Substitutions in a minibinder against a DUF3310 domain-containing protein

The site on this DUF3310 domain-containing protein poses a problem of mixed chemistry. Its helices present aliphatic side chains and tryptophans interspersed with acidic residues, so a binder must cover nonpolar surface while accommodating the charges beside it. All structures described here are computed models, and all outcomes are predictions drawn from them, not measurements.

Target sequence: MIEELVHKPKHYNHGEIDLIESWYKTYPWDQFVAIMESHIDKYIKRHRYKGNATQDLEKALEYTKRLIEYWLIESVEE

Starting binder, 75 residues: NEKRRELLKRFVKRMLKVVLLLVEARAENGIEPLISPSQRAKIVAKAEKVRSEIDNDEDDDESFVEFLEYASSIQ

Predicted complex (target, then binder):
């Protein structure tokens, strides 16, 4: 199910919050896209700094994949 | 629906850029690759092909799906 692909049950016990899903549910689509692209661009630019390149790029990849998955959901629910 | 497809193209181009940067960063930092050199070469070649197809307005849905599958495998 597409909903299962983008819905991730998360525990809040250690401050882990699915912020991306929260943003998707809170903001209209255009605003959600802007939020996601801003974070992706931030992680891409930060990777140039010593010591964090792989971690930042892994975050950028995660956010980009999530954005495409939500785009798919928006397309199906037209 | 061309607006919707243009948005997808933008997202896919961002993902291609990130994948290529990540593969290079992992190699430079000495982190053992989660993928073999042969698999890395395939991912790079596929990313470049998809980017070229988008830039030349020759992309199709199958190329996007194939690249999404490759990108998921490197996570």
């Amino acid at each position: 199910m597409i909903e299962e692909l983008v819905h991730k049950p998360k525990h809040y016990n250690h401050g882990e919050i699915d912020l991306i899903e929260s943003w998707y549910k809170t903001y209209p689509w255009d605003q959600f896209v802007a939020i996601m692209e801003s974070h992706i661009d931030k992680y891409i630019k930060r990777h140039r700094y010593k010591g964090n390149a792989t971690q930042d790029l892994e975050k950028a990849l995660e956010y980009t994949k999530r954005l495409i998955e939500y785009w798919l959901i928006e397309s199906v629910e037209e | 629906n061309e607006k919707r497809r243009e948005l997808l193209k933008r997202f896919v181009k961002r993902m291609l850029k990130v994948v290529l940067l990540l593969v290079e960063a992992r190699a430079e930092n000495g982190i053992e690759p989660l993928i073999s050199p042969s698999q890395r070469a395939k991912i790079v070649a596929k990313a470049e092909k998809v980017r070229s197809e988008i830039d030349n307005d020759e992309d199709d849905d199958e190329s996007f799906v194939e690249f999404l599958e490759y990108a998921s495998s490197i996570q």

The starting binder engages the target mainly through helix 1, where Leu7, Leu8, Phe11, Met15, Val18, Leu21 and Leu22 form a nonpolar stripe flanked by arginines that pair with target glutamates. Each step is compared with the template, the highest-ranking design up to that point.

Step 1. L22A with I74L is predicted to be neutral, and the starting design remains the template. Binder Leu22 lies against target Thr54, Leu57 and Glu58, whereas the smaller alanine meets Leu61 in a shifted complex. In binder helix 3, residue 74 loses its contact with target Leu61, which binder Leu34 now reaches. The rearrangement may compensate for the lost packing.

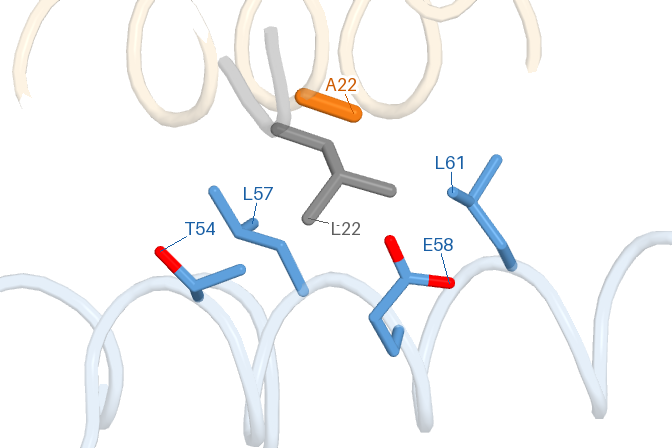
L22A near target Thr54, Leu57, Glu58 and Leu61, with the old side chain gray, the new one orange and target residues blue. Dashes in these pictures mark polar contacts in a single prediction; the text counts only contacts that most of the models share.

Step 2. The variant carrying L7E and I31T ranks higher. Binder Leu7 rests against target Trp29 and Trp71; glutamate stays against Trp29 and hydrogen-bonds to both, despite the nearby negative charge of target Asp30. A carboxylate may suit this spot because each tryptophan ring offers an NH donor. Binder loop residue 31 releases target Thr54, while binder Lys3 gains a salt bridge to Asp30. Neither substitution is tested alone, and both enter the template.

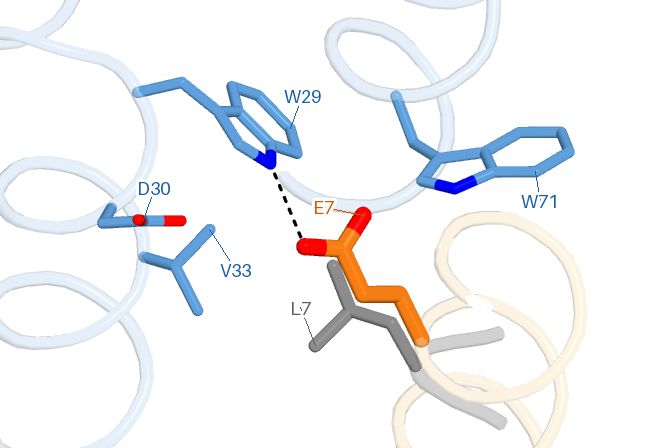
L7E among target Trp29, Asp30, Val33 and Trp71.

Step 3. Together, A71V and Q75D are predicted to impair binding severely. Valine in binder helix 3 presses against target Leu61, which alanine only grazes. At the binder's C terminus, aspartate replaces a loosely engaged glutamine and puts negative charge near target Glu58. The binder moves, and its Arg4 loses the salt bridge to target Glu78. Repulsion, added bulk or both could be responsible, and the pair is dropped.

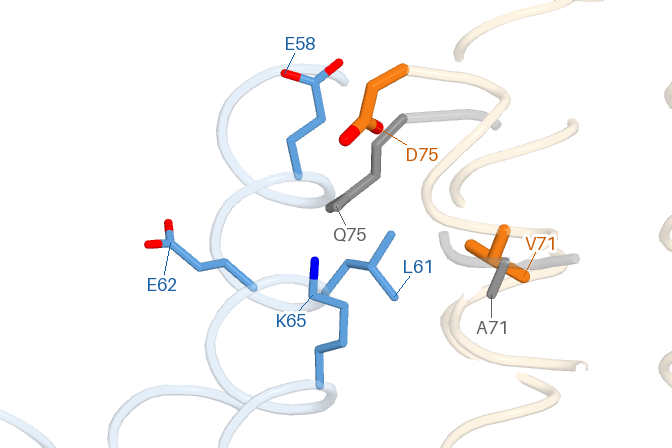
A71V and Q75D beside target Glu58, Leu61, Glu62 and Lys65.

Step 4. L8F combined with L22S ranks far lower and is not retained. In the template, binder Leu8 touches target Trp71, and binder Leu22 covers the patch around target Leu57. The variant cannot be placed reliably, so its contacts are unknown. Enlarging one end of the nonpolar stripe while making the other small and polar plausibly spoils the fit.

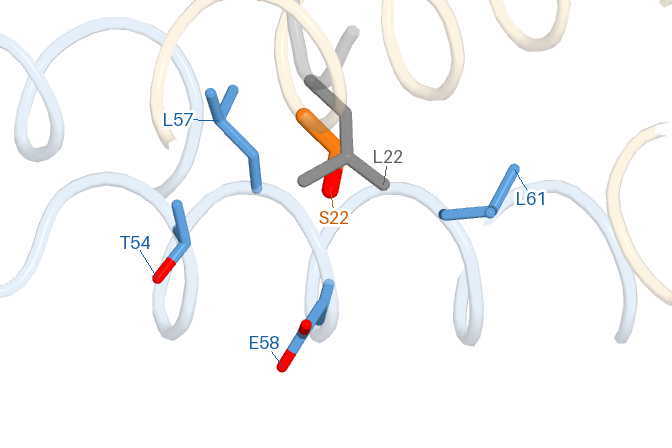
L22S, with the variant laid onto the template's pose, near target Thr54, Leu57, Glu58 and Leu61.

Step 5. R26Y leaves the ranking about the same and the template unchanged. Arg26, late in binder helix 1, forms a salt bridge with target Glu58. Tyrosine instead hydrogen-bonds to that carboxylate and leans on target Thr54, apparently an even exchange.

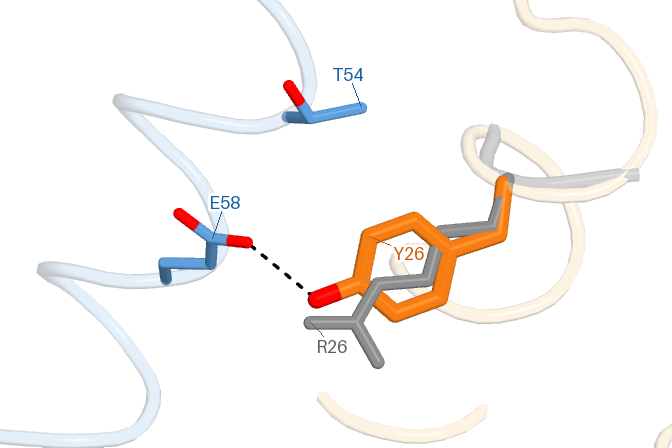
R26Y with target Thr54 and Glu58.

Step 6. The pair N1Y and F64Y is predicted to be strongly deleterious and is discarded. The binder's N-terminal asparagine hydrogen-bonds to target Glu78, which tyrosine merely brushes. Residue 64, in binder helix 3, has no persistent partner on the target in either form. Binder Arg14 also loses its salt bridge to target Glu37, but these changes do not clearly explain so large a decline.

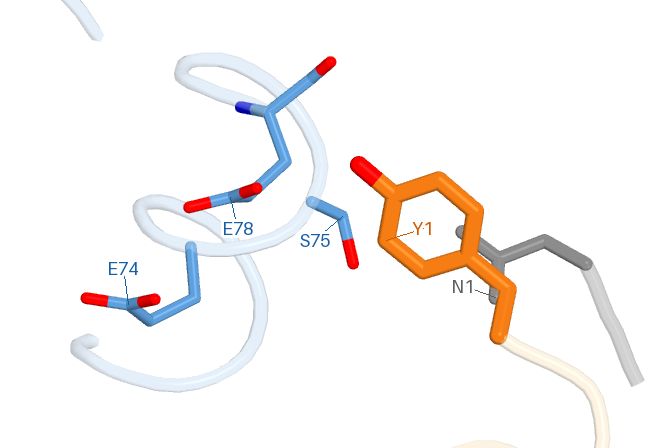
N1Y near target Glu74, Ser75 and Glu78.

Step 7. R26K is predicted to have little effect on binding, so arginine stays. Lysine keeps the positive charge but only skims target Thr54 and Glu58. The salt bridge from binder Arg26 therefore seems to contribute little.

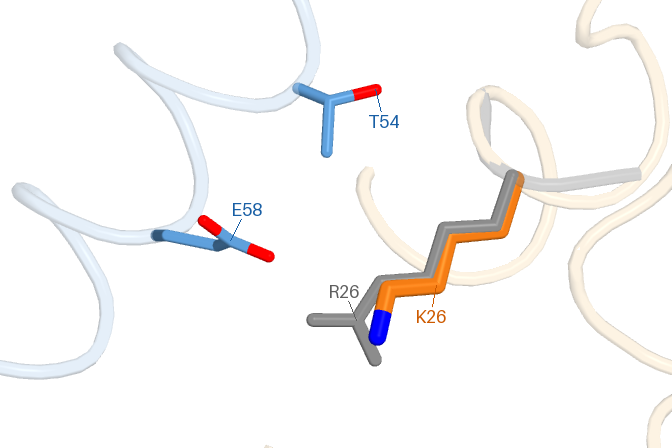
R26K next to target Thr54 and Glu58.

Step 8. L21M is predicted to improve binding and is carried forward. Leu21 in binder helix 1 contacts target His47 and Leu57; methionine keeps both and also reaches Ile44. Its longer, flexible side chain probably follows this largely nonpolar surface more closely.

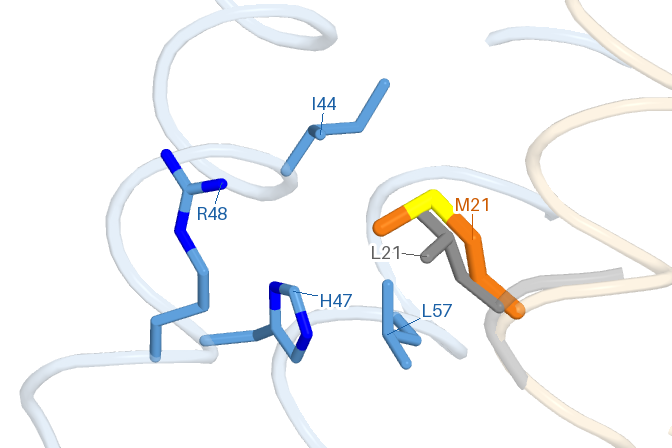
L21M among target Ile44, His47, Arg48 and Leu57.

Step 9. With D60F, the design ranks higher and becomes the template. Neither aspartate nor phenylalanine at this helix 3 position holds a lasting contact with the target. However, binder Asp61 and Phe64 now meet target Ile2, and binder Met15 meets target Lys65. The effect appears indirect, perhaps through how helix 3 settles beside the target's N terminus.

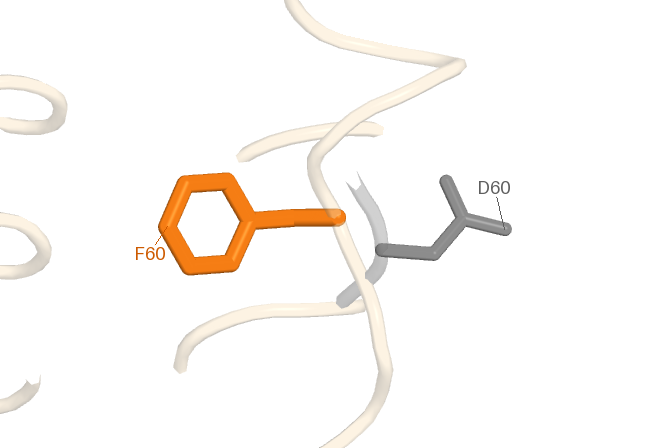
D60F, with the old binder laid onto the new pose and no target residue close enough to draw.

Step 10. R10V is predicted to impair binding greatly and is rejected. Arg10 in binder helix 1 lies along target Glu37 and pairs with its charge, whereas the short, uncharged valine engages nothing on the target. The binder slips, breaking the links from its Lys3 and Glu7 to target Asp30 and Trp29. Loss of the ion pair is a likely cause, and valine's weaker helix preference may add to it.

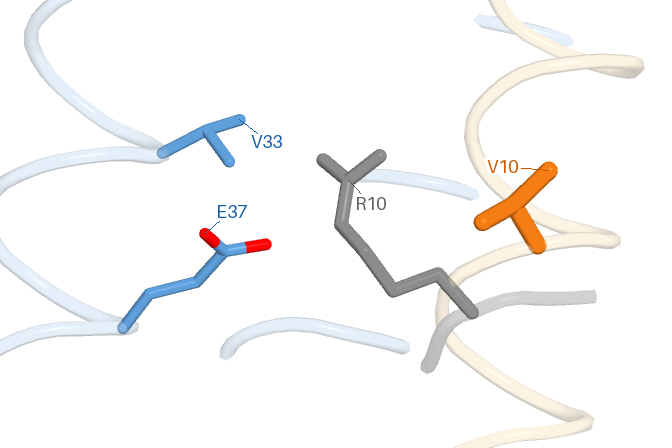
R10V beside target Val33 and Glu37.

Step 11. Introducing M21R and L22P gives a far lower rank, and neither is kept. Both original binder residues cover target Leu57 and its neighbors. The variant docks differently, with arginine disengaged and proline just reaching target Arg48. A charge is probably ill suited to this patch, and proline, lacking a backbone NH, may distort helix 1.

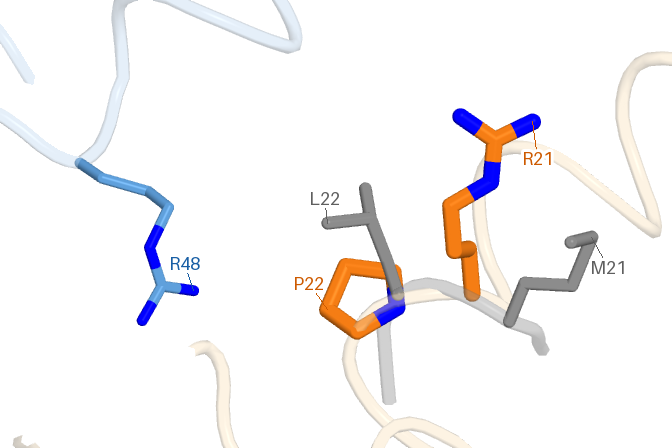
M21R and L22P with target Arg48, the old binder laid onto the new pose.

Step 12. L22N with R26K is predicted to be highly deleterious, leaving the template as it is. In a displaced complex, binder residue 22 exchanges its packing around target Leu57 for glancing contacts with Ile44, His47 and Arg48, and residue 26 loses target Glu58. Because R26K alone is neutral in step 7, suspicion falls on the polar asparagine.

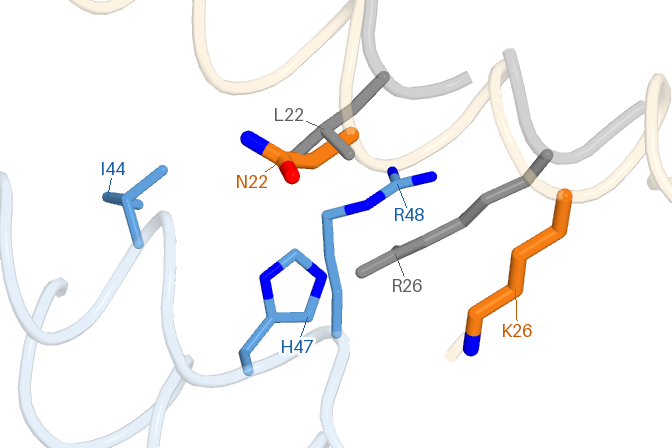
L22N and R26K with target Ile44, His47 and Arg48, the old binder overlaid on the new pose.

Step 13. F11Y ranks about level with the template and is not adopted. Either ring at this helix 1 position nestles among target Val33, Leu67, Ile68 and Trp71. The pocket seems to accept the added hydroxyl without rewarding it.

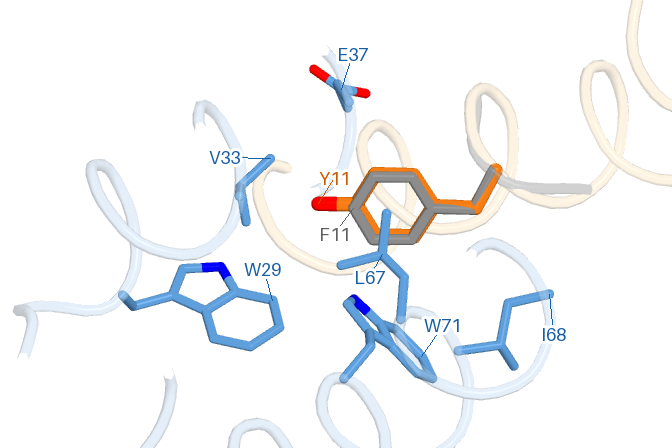
F11Y surrounded by target Trp29, Val33, Glu37, Leu67, Ile68 and Trp71.

Step 14. E62R ranks far lower, so glutamate remains. Glu62 in binder helix 3 makes only marginal contact with target Met1, and arginine makes no consistent contact. The binder nevertheless repositions, and its Glu7 loses the hydrogen bond to target Trp29. Local contacts do not explain the result, although charge reversal might disturb the placement of helix 3.

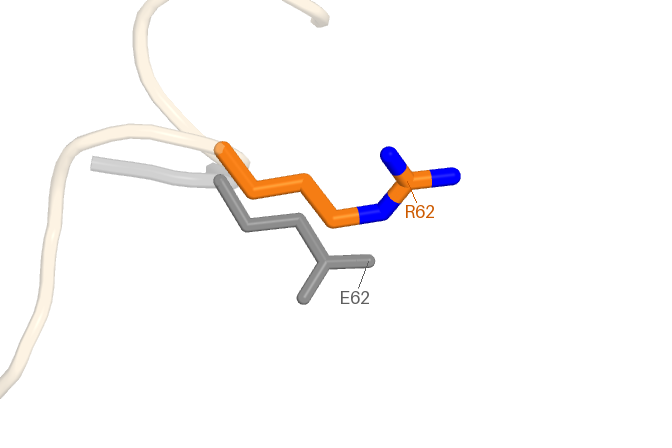
E62R, with the old binder laid onto the new pose and no target residue within drawing distance.

Step 15. R4P together with L22V is predicted to impair binding sharply, and both are set aside. Binder Arg4 contacts target Trp71, including through a backbone hydrogen bond, and pairs with Glu78, while binder Leu22 covers the target's Leu57 patch. No dependable arrangement emerges for the variant. Proline and the beta-branched valine could each shorten the reach of helix 1's side chains and destabilize its backbone.

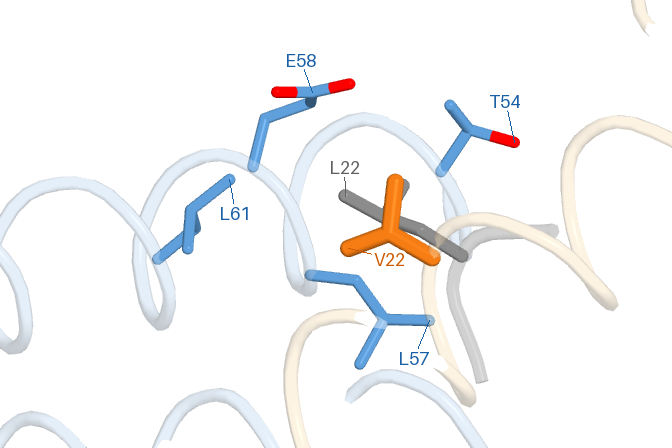
L22V near target Thr54, Leu57, Glu58 and Leu61.

Step 16. R26K, now on the template bearing Met21 and Phe60, is predicted to be neutral and is not taken up. Lysine trades the salt bridge to target Glu58 for packing against Thr54, further suggesting a tolerant position.

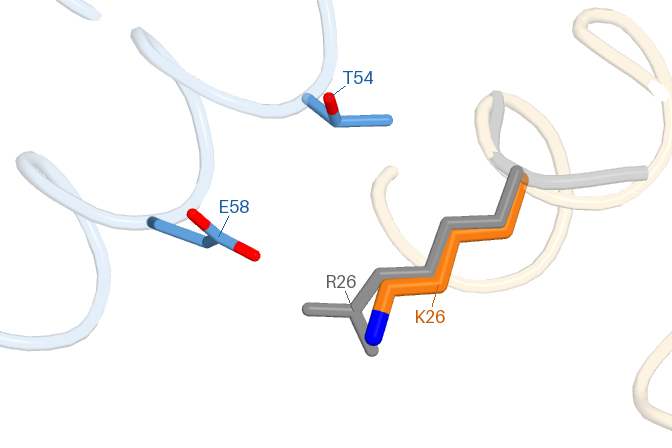
R26K alongside target Thr54 and Glu58.

Step 17. F64V ranks lower, and phenylalanine is retained. In this template, binder Phe64 lies against target Ile2 and Leu5; valine instead meets Ile68 and Leu72 as the binder moves. The smaller side chain may be unable to keep helix 3 against the target's N-terminal segment.

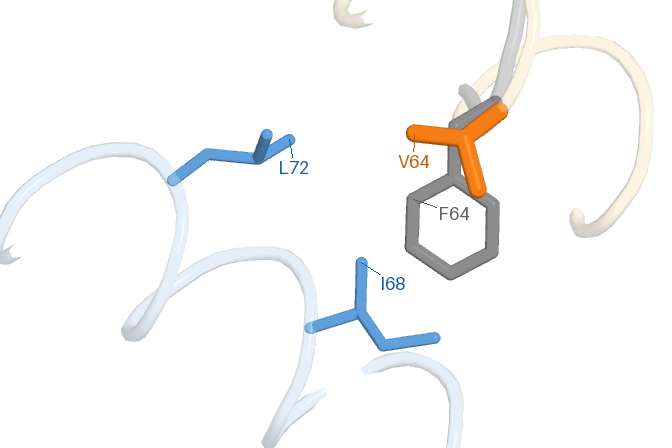
F64V with target Ile68 and Leu72, the old binder laid onto the new pose.

Step 18. R14Y with M21L is predicted to be beneficial, and both are kept. Binder Arg14, which at this stage touches target Ile40 and pairs with Asp41, gives way to a tyrosine that lies across Ile40 and Glu37 and hydrogen-bonds to the latter. Binder residue 21 loses target Ile44, but binder Lys17 picks it up. Since M21L reverses step 8, tyrosine is a plausible source of the gain, though no variant isolates it.

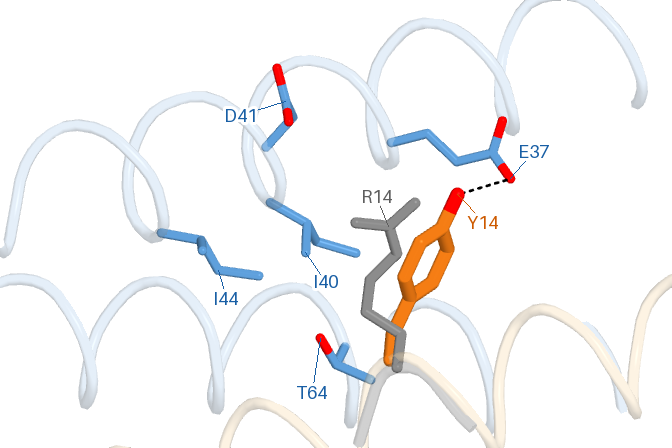
R14Y among target Glu37, Ile40, Asp41, Ile44 and Thr64.

The design from step 18 is the best overall. It carries L7E, R14Y, I31T and D60F, ranks far higher than the start, and has a confidently modeled interface.

Final binder: NEKRREELKRFVKYMLKVVLLLVEARAENGTEPLISPSQRAKIVAKAEKVRSEIDNDEDFDESFVEFLEYASSIQ

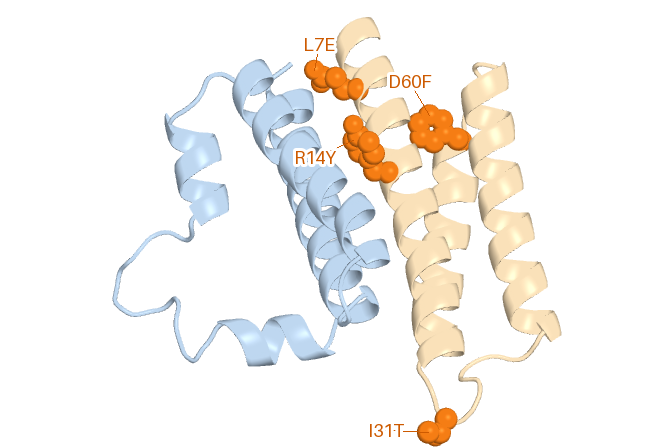
The whole final complex, with the target pale blue, the binder pale orange and side chains that differ from the start as orange spheres.

Against this target, the predictions favor a helix with a continuous nonpolar face: binder Leu8 on target Trp71, phenylalanine or tyrosine at position 11 in the adjoining pocket, Met15 and Val18 over target Leu61, and leucine or methionine at 21 beside Leu22 over target Leu57. Along the edges, the favored design has Lys3, Arg4 and Arg10 opposite target carboxylates, with Glu7 and Tyr14 hydrogen-bonding to target Trp29 and Glu37, respectively. Binder position 26 accepts arginine, lysine or tyrosine. In helix 3, Phe60, Glu62 and Phe64 are preferred, although none is a steady part of the final interface.

The predictions disfavor valine at binder position 10 and, with less certainty because the substitutions come in pairs, proline in helix 1, arginine at 21 and an acid near target Glu58. Variants with serine, asparagine, proline or valine at binder position 22 all rank far lower, whereas the one with alanine holds level. Each carries a second substitution, but the pattern suggests that this position needs a nonpolar, helix-favoring residue more than it needs bulk.